Nanobody mutations against an MPN domain-containing protein

Target, an MPN domain-containing protein from Planctomycetia: MITDGLQEEFHVVTLDTKHRMIGSHQITVGTLDASLVHPREVFRRAIRDASSCILLAHNHPSGDHAPSREDIEVTDRLTKAGQVVGINVLDHIVVAREGCVSIREYV

Starting nanobody, numbered sequentially along the chain: QVQLVESGGGSVQAGGSLRLSCAASGSISSFFAVGWFRQAPGKEREGVAALLPFINNAYYANSVKGRFTVSLDNAKNTVYLQMNSLKPEDTALYYCAATNVFPLELLRPESYDYWGQGTQVTVSA

In silico complex, binder last:
């Protein structure tokens, strides 16, 4: 099903050792709030997919693709949790109509 | 293993429209990105449009914004490029491409692993 993109969606993309997509999981719908993106839900999906690492993505339906404070905050929290769990967060991609922005460089 | 097949090319007069199709052997939703590229004789291959199926977002080269639209039909496992208000400078061989590794630059050919054979679009004045 194709969403119309009118609401913010936060996704976790699970990746294998070659950084190829295993799955994509929508975690939240609605305005991104860092306190509502729980590490336990993100990493439950990552562990179940037997992920090597994960990529975070969310869209800005009609806004600027510049990272917000919430985007940076959620990235920091999940990165720290991933270090403890052993499943690294490679990057957080802000997806907007005018382009994509990597909060962290993807290499 | 992964195969992409373009169709829908042809000849049209300036101001006309064409719709290109890209059918994939695997699920389109398993790709990070599906892109449309084009190459005119004597020029380098350039990005036209890209779609991120997993989050349903699309991007366009400045030269085609407002005229071209990329879309996905999950039921048919097909990506479309609707090309309106065609100009002679849109004449090119058009390629569908896909990658299952996140592309750093969505409209760069180097970001894509799988390619179709291309479909010719010719726009006469």
């Amino acid at each position: 099903m194709i969403t119309d993109g009118l609401q913010e969606e936060f996704h976790v993309v699970t990746l294998d050792t070659k950084h190829r997509m295993i799955g994509s999981h929508q975690i939240t719908v609605g305005t991104l709030d860092a306190s509502l993106v729980h590490p336990r839900e993100v990493f439950r999906r990552a562990i179940r997919d037997a992920s090597s690492c994960i990529l975070l993505a969310h869209n800005h339906p009609s806004g600027d693709h510049a990272p917000s404070r919430e985007d940076i905050e959620v990235t920091d929290r999940l990165t720290k949790a991933g270090q403890v769990v052993g499943i690294n967060v490679l990057d957080h991609i802000v997806v907007a109509r005018e382009g994509c922005v990597s909060i962290r460089e993807y290499v | 293993q992964v195969q992409l097949v373009e169709s829908g090319g042809g000849s049209v007069q300036a101001g006309g429209s064409l719709r290109l199709s890209c059918a994939a052997s695997g699920s389109i939703s398993s790709f990070f990105a599906v892109g449309w590229f084009r190459q005119a004789p004597g020029k380098e291959r350039e990005g036209v449009a890209a779609l991120l199926p997993f989050i349903n977002n699309a991007y366009y080269a400045n030269s085609v914004k407002g005229r071209f639209t990329v879309s996905l039909d999950n039921a048919k496992n097909t990506v479309y490029l609707q090309m309106n208000s065609l100009k002679p400078e849109d004449t090119a061989l058009y390629y569908c491409a896909a990658t299952n590794v996140f592309p750093l630059e969505l409209l760069r050919p180097e970001s894509y692993d799988y390619w179709g054979q291309g479909t010719q679009v010719t726009v006469s004045a």

Every structure and outcome here is a computed prediction, and no binding has been measured.

1. Q: In the binder's CDR2 loop, F54 rests against target V13, M21 and A57. Is the binder improved by F54H? A: It appears not; predicted binding worsens greatly. The design has no reliable placement on the target. Histidine is probably too polar for this hydrophobic patch.

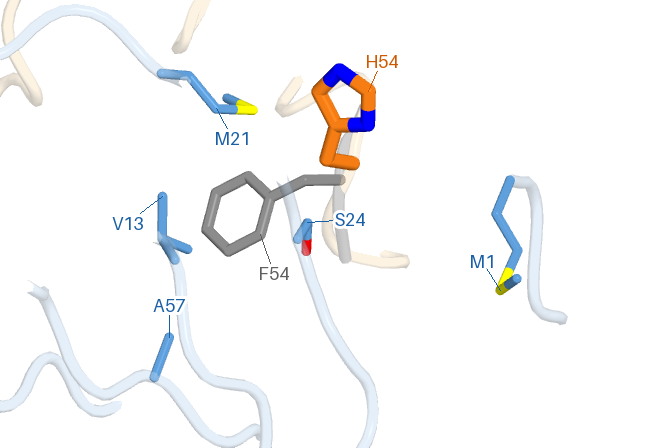
F54H near target V13, M21, S24 and A57, with the old side chain gray, the new one orange and target residues blue. Each close-up shows one of several predicted models, with close polar atoms joined by dashes; a bond that most other predictions lack is treated as absent in the text.

2. Q: Binder N56 in CDR2 touches target I2, and F102 in CDR3 lies against target L55 and I93. Is N56E/F102W better, worse or a tie? A: A predicted tie, so the parent sequence stays. E56 only grazes target M1 and T3, while W102 keeps both of phenylalanine's partners, suggesting room there for a larger ring.

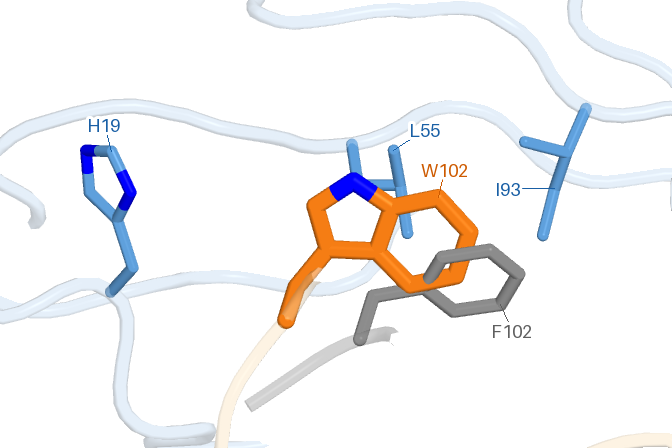
F102W beside target H19, L55 and I93.

3. Q: Binder N57 in CDR2 contacts target V95, and L106 in CDR3 brushes target C100. Should N57Q/L106N bind worse than the parent sequence? A: Yes, it is predicted to bind worse. Q57 skims target A96 and R97, and N106 has no lasting contact. Binder L104 gains target S102, but binder L52 loses target V95, and binder I55 loses target A57 and N59. Looser CDR2 packing may be the cause, though neither mutation can be singled out.

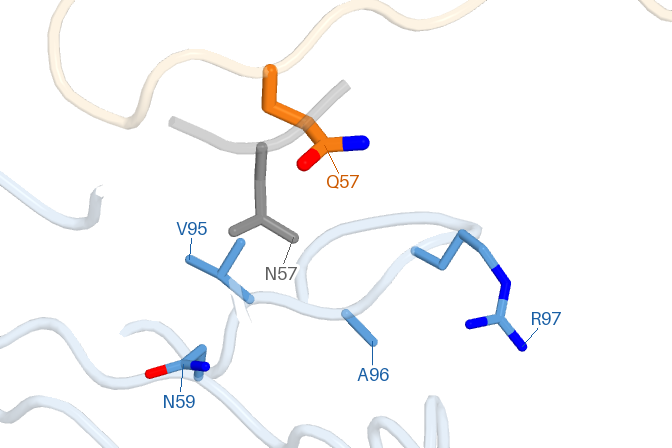
N57Q with target N59, V95, A96 and R97.

4. Q: In CDR2, binder I55 meets target H11, A57, H58, N59 and V95. Binder Y59 lies along target A96 through C100 and hydrogen-bonds to the A96 backbone. If only improvements are worth keeping, does I55V/Y59H qualify? A: It doesn't; modelled binding goes down. V55 retains only target H11 and V95. H59 keeps the hydrogen bond but packs against just target R97 and G99, and binder N100 loses its backbone bond to target M21. The smaller side chains probably cover too little surface.

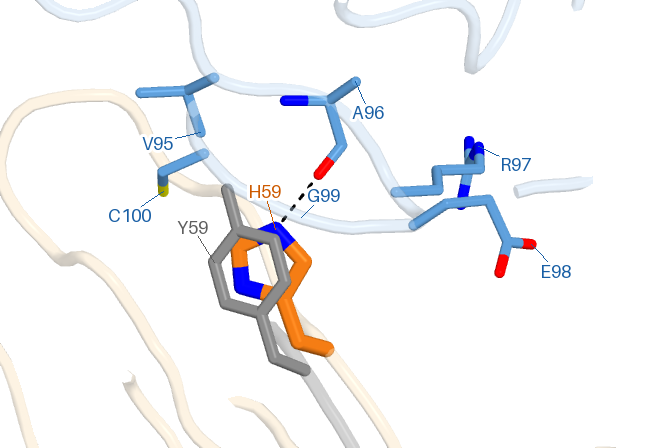
Y59H along target V95 through C100.

5. Q: Binder F54 contacts target V13, M21 and A57, while A58, also in CDR2, just reaches target R97. Does F54L/A58S make the binder stick better? A: No, it makes predicted binding much worse. No dependable complex emerges. Leucine is still hydrophobic, so the patch may need a flat ring as well, although A58S could contribute.

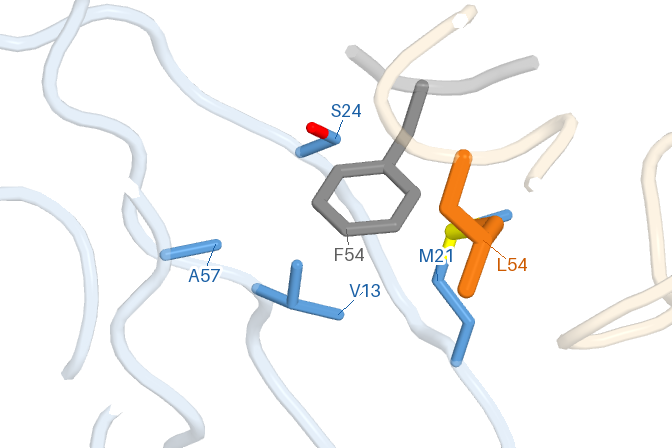
F54L near target V13, M21, S24 and A57.

6. Q: Binder F32 in CDR1 nestles among target V13, L15, M21 and L55. Is the binder improved by F32K? A: It appears not; predicted binding falls sharply. The binder's position becomes uncertain, plausibly because burying a charge among nonpolar side chains is costly.

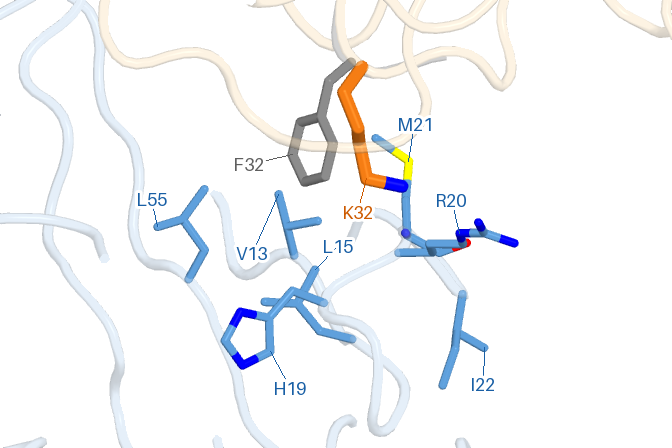
F32K laid onto the earlier design's pose, near target V13, L15, M21 and L55.

7. Q: Binder F54 covers target V13, M21 and A57, and its neighbor I55 meets target H11, A57, H58, N59 and V95. Which tag fits F54Y/I55L: better, worse or tie? A: Worse, by a wide predicted margin. No pose is trustworthy enough to read contacts from. A hydroxyl may be unwelcome in the hydrophobic patch, or leucine's different branching may fit poorly.

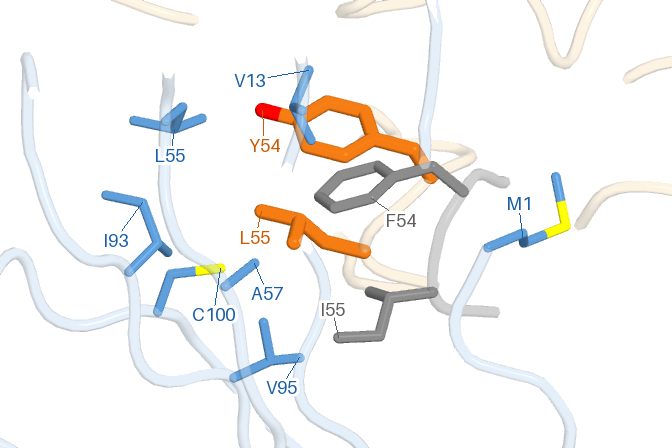
F54Y/I55L with target V13, L55, A57, I93 and V95.

8. Q: Binder F32 touches target V13, L15, M21 and L55, and binder F102 touches target L55 and I93. Should F32I/F102P bind worse than the parent sequence? A: Yes, weaker binding is expected. I32 only brushes target V13 and L15, and P102 keeps just target L55. Binder I55 also loses target A57, and binder Y59 its hydrogen bond. Removing both rings probably leaves this nonpolar surface poorly covered.

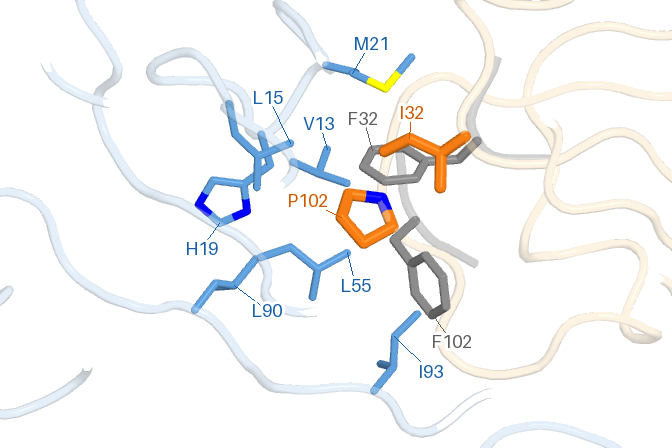
F32I/F102P near target V13, L15, M21, L55 and I93.

9. Q: The ring of binder F32 spans target V13, L15, M21 and L55. With a budget for improvements only, does F32V qualify? A: It doesn't; computed binding drops. V32 reaches only target M21. Binder F54 gains target S24, but binder L52 and Y59 lose target V95 and R97, respectively. Valine seems suitably nonpolar but too short.

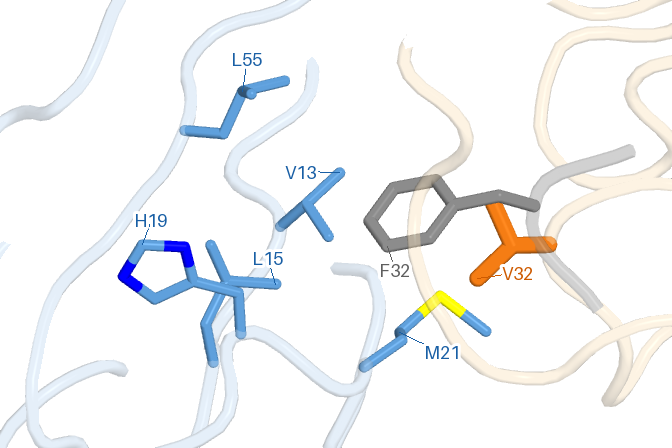
F32V among target V13, L15, H19, M21 and L55.

10. Q: Binder L52 in CDR2 leans on target V95, while binder Y59 follows target A96 through C100 and bonds to the A96 backbone. Does L52G/Y59F make the binder stick better? A: No, it makes predicted binding worse. The bound arrangement is uncertain. Glycine removes a packing side chain and adds flexibility, while phenylalanine lacks tyrosine's hydroxyl, and either change could matter.

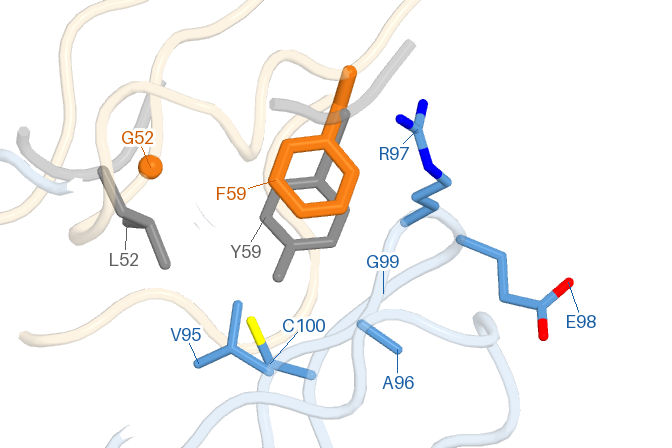
L52G/Y59F beside target V95 through C100.

11. Q: Binder L52 contacts target V95, and binder F102 contacts target L55 and I93. Is the binder improved by L52E/F102S? A: It appears not; modelled binding is far worse. The design finds no convincing position. A carboxylate and a small polar side chain are likely poor partners for these hydrophobic strand residues.

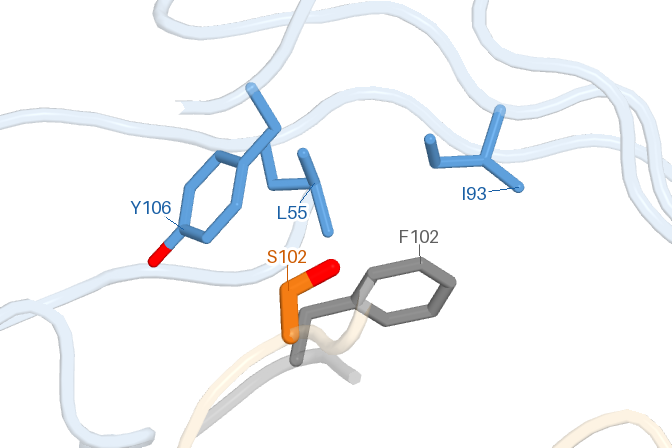
F102S laid onto the earlier design's pose, with target L55, I93 and Y106.

12. Q: Binder I55 sits against target H11, A57, H58, N59 and V95, and binder F102 against target L55 and I93. Is I55M/F102Y better, worse or a tie? A: Better in the prediction, and it becomes the parent sequence. M55 keeps isoleucine's partners. Y102 keeps phenylalanine's, adds target L90 and D91, hydrogen-bonds to D91 and forms a backbone-to-backbone bond with target H19. Binder F54 trades target M21 for H11 and S24, binder F32 loses target L15, and binder Y59 loses its hydrogen bond. Adding polar bonds while keeping a ring may explain the gain, but the two mutations are not separated here.

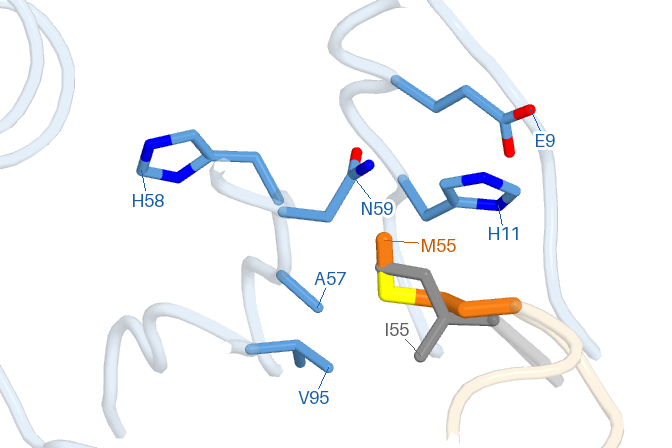
I55M with target E9, H11, A57, H58, N59 and V95.

13. Q: Binder L107 in CDR3 has no persistent contact with the target. Should L107F bind worse than the parent sequence? A: No, predicted binding is about the same, and the mutation is not kept. F107 also stays clear of the target, which probably explains the tie. Binder Y59 regains its bond to target A96 and binder V101 meets target R20, without evident benefit.

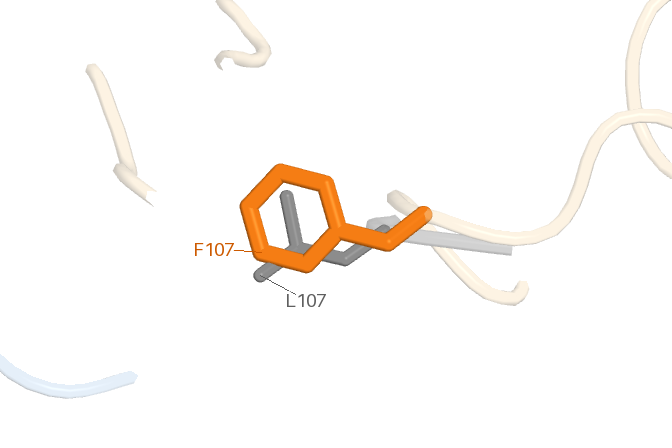
L107F, with no target residue close enough to draw.

14. Q: Binder F32 now rests on target M21 and L55, and binder L106 grazes target C100. Does F32W/L106Y qualify as an improvement? A: It doesn't; expected binding goes down steeply. There is no credible pose to inspect. Tryptophan may be too bulky for the space phenylalanine fills, though L106Y could share the blame.

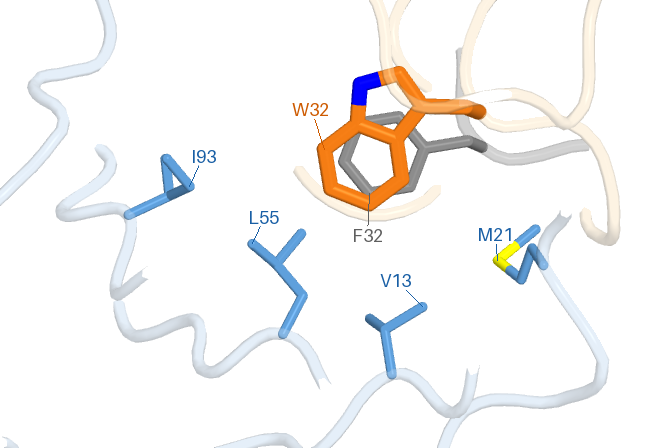
F32W near target V13, M21, L55 and I93.

15. Q: Binder N57 contacts target V95, and V101 in CDR3 lightly touches target K18, H19 and R20. Does N57Q/V101T make the binder stick better? A: Yes, it improves predicted binding, and both mutations join the parent sequence. Q57 keeps target V95 and adds packing and a hydrogen bond with target N59, while T101 settles against target H19. Glutamine's reach and threonine's polarity beside a polar loop may both help. N57Q also appears in the weaker design 3, so the accompanying mutations seem to matter.

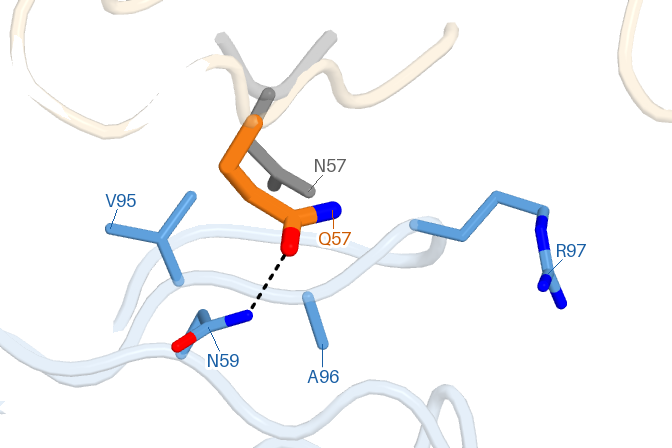
N57Q beside target N59, V95, A96 and R97.

16. Q: Binder S30 in CDR1 skims target M21. Binder Y102 lies against target L55, L90, D91 and I93 and hydrogen-bonds to target D91 and H19. Is the binder improved by S30V/Y102F? A: It appears not; predicted binding worsens. V30 still only skims M21, while F102 contacts target L55, I93 and C100 without either hydrogen bond. Other contacts shift both ways: binder Q57 loses target N59, for example, and binder F32 regains target L15. The missing hydroxyl is a likely cause, consistent with design 12, although S30V cannot be excluded.

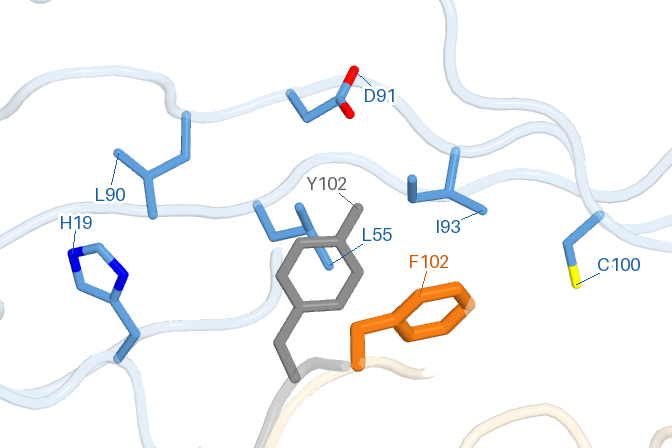
Y102F with target H19, L55, L90, D91, I93 and C100.

17. Q: Binder P103 in CDR3 makes no sustained target contact. Which tag fits P103T: better, worse or tie? A: Better, as computed, and it is carried forward. T103 has no sustained contact either. Binder Y59 regains its bond to target A96 and binder L104 meets target C100, while binder Q57 and T101 lose target N59 and H19, respectively. These exchanges do not clearly explain the gain; removing proline may let the loop settle more comfortably.

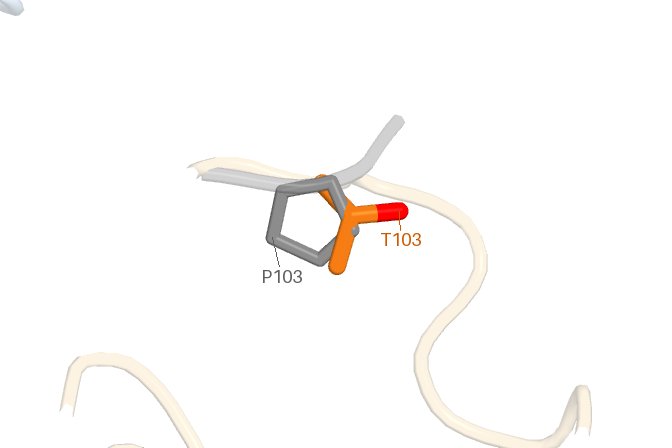
P103T, with no target residue near enough to show.

18. Q: Binder F54 now lies on target H11, V13, S24 and A57, and binder L106 brushes target C100. Should F54P/L106Q bind worse than the parent sequence? A: Yes, it is predicted to bind far worse. Q106 still only brushes C100. P54 touches target M21 and forms a backbone bond with target I2, and binder N56 bonds to the backbone of target T3. However, binder L52 loses target V95, and binder M55 loses target H11 and H58. Replacing the aromatic ring with rigid proline probably unseats CDR2.

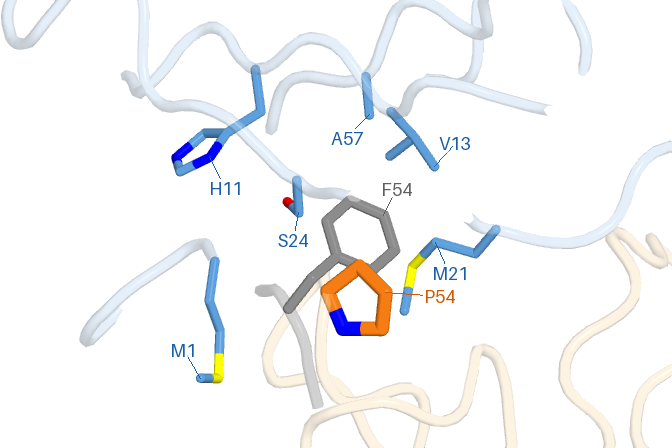
F54P near target H11, V13, M21, S24 and A57.

The best overall is design 17, which carries I55M/N57Q/V101T/F102Y/P103T. It is predicted to bind far better than the starting nanobody, with a confidently modelled interface.

Final sequence: QVQLVESGGGSVQAGGSLRLSCAASGSISSFFAVGWFRQAPGKEREGVAALLPFMNQAYYANSVKGRFTVSLDNAKNTVYLQMNSLKPEDTALYYCAATNTYTLELLRPESYDYWGQGTQVTVSA

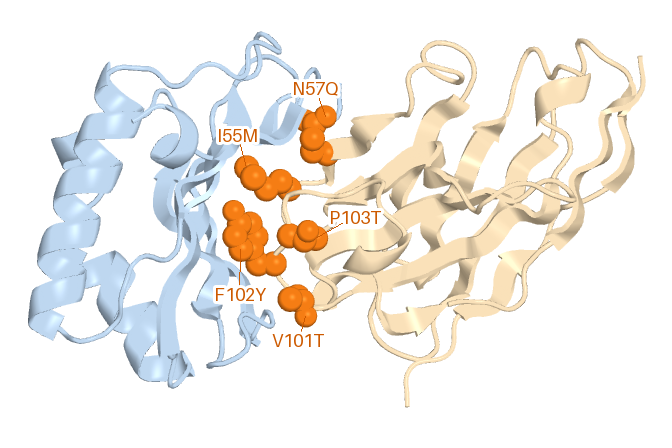
The whole final complex, with the target pale blue, the binder pale orange and side chains that differ from the start as orange spheres.

The predictions favor a binder that covers the target's hydrophobic strands and adds hydrogen bonds around them. Phenylalanine is preferred at binder position 32, against target L55, and at position 54, against target H11, V13, S24 and A57. Every design replacing either ring fares worse. At binder position 102, tyrosine appears most suitable, combining packing on target L55 and I93 with a hydrogen bond to target D91.

Around these rings, the favored binder places L52, M55 and Q57 against target V95, with the long methionine also reaching target E9, H11 and A57 through N59. Binder Y59 and N100 bond to the backbone of target A96 and M21, respectively, and binder L104 covers target I93, C100 and S102. Threonine is favored over proline at binder position 103, even without direct contact.

The predictions argue against charge or a short side chain at binder position 32, and against histidine at 54. Less certainly, because the evidence comes from paired mutations, they also discourage extra bulk at 32, other replacements at 54, glycine or charge at 52, smaller side chains at 55 and 59, and loss of the aromatic ring or its hydroxyl at 102.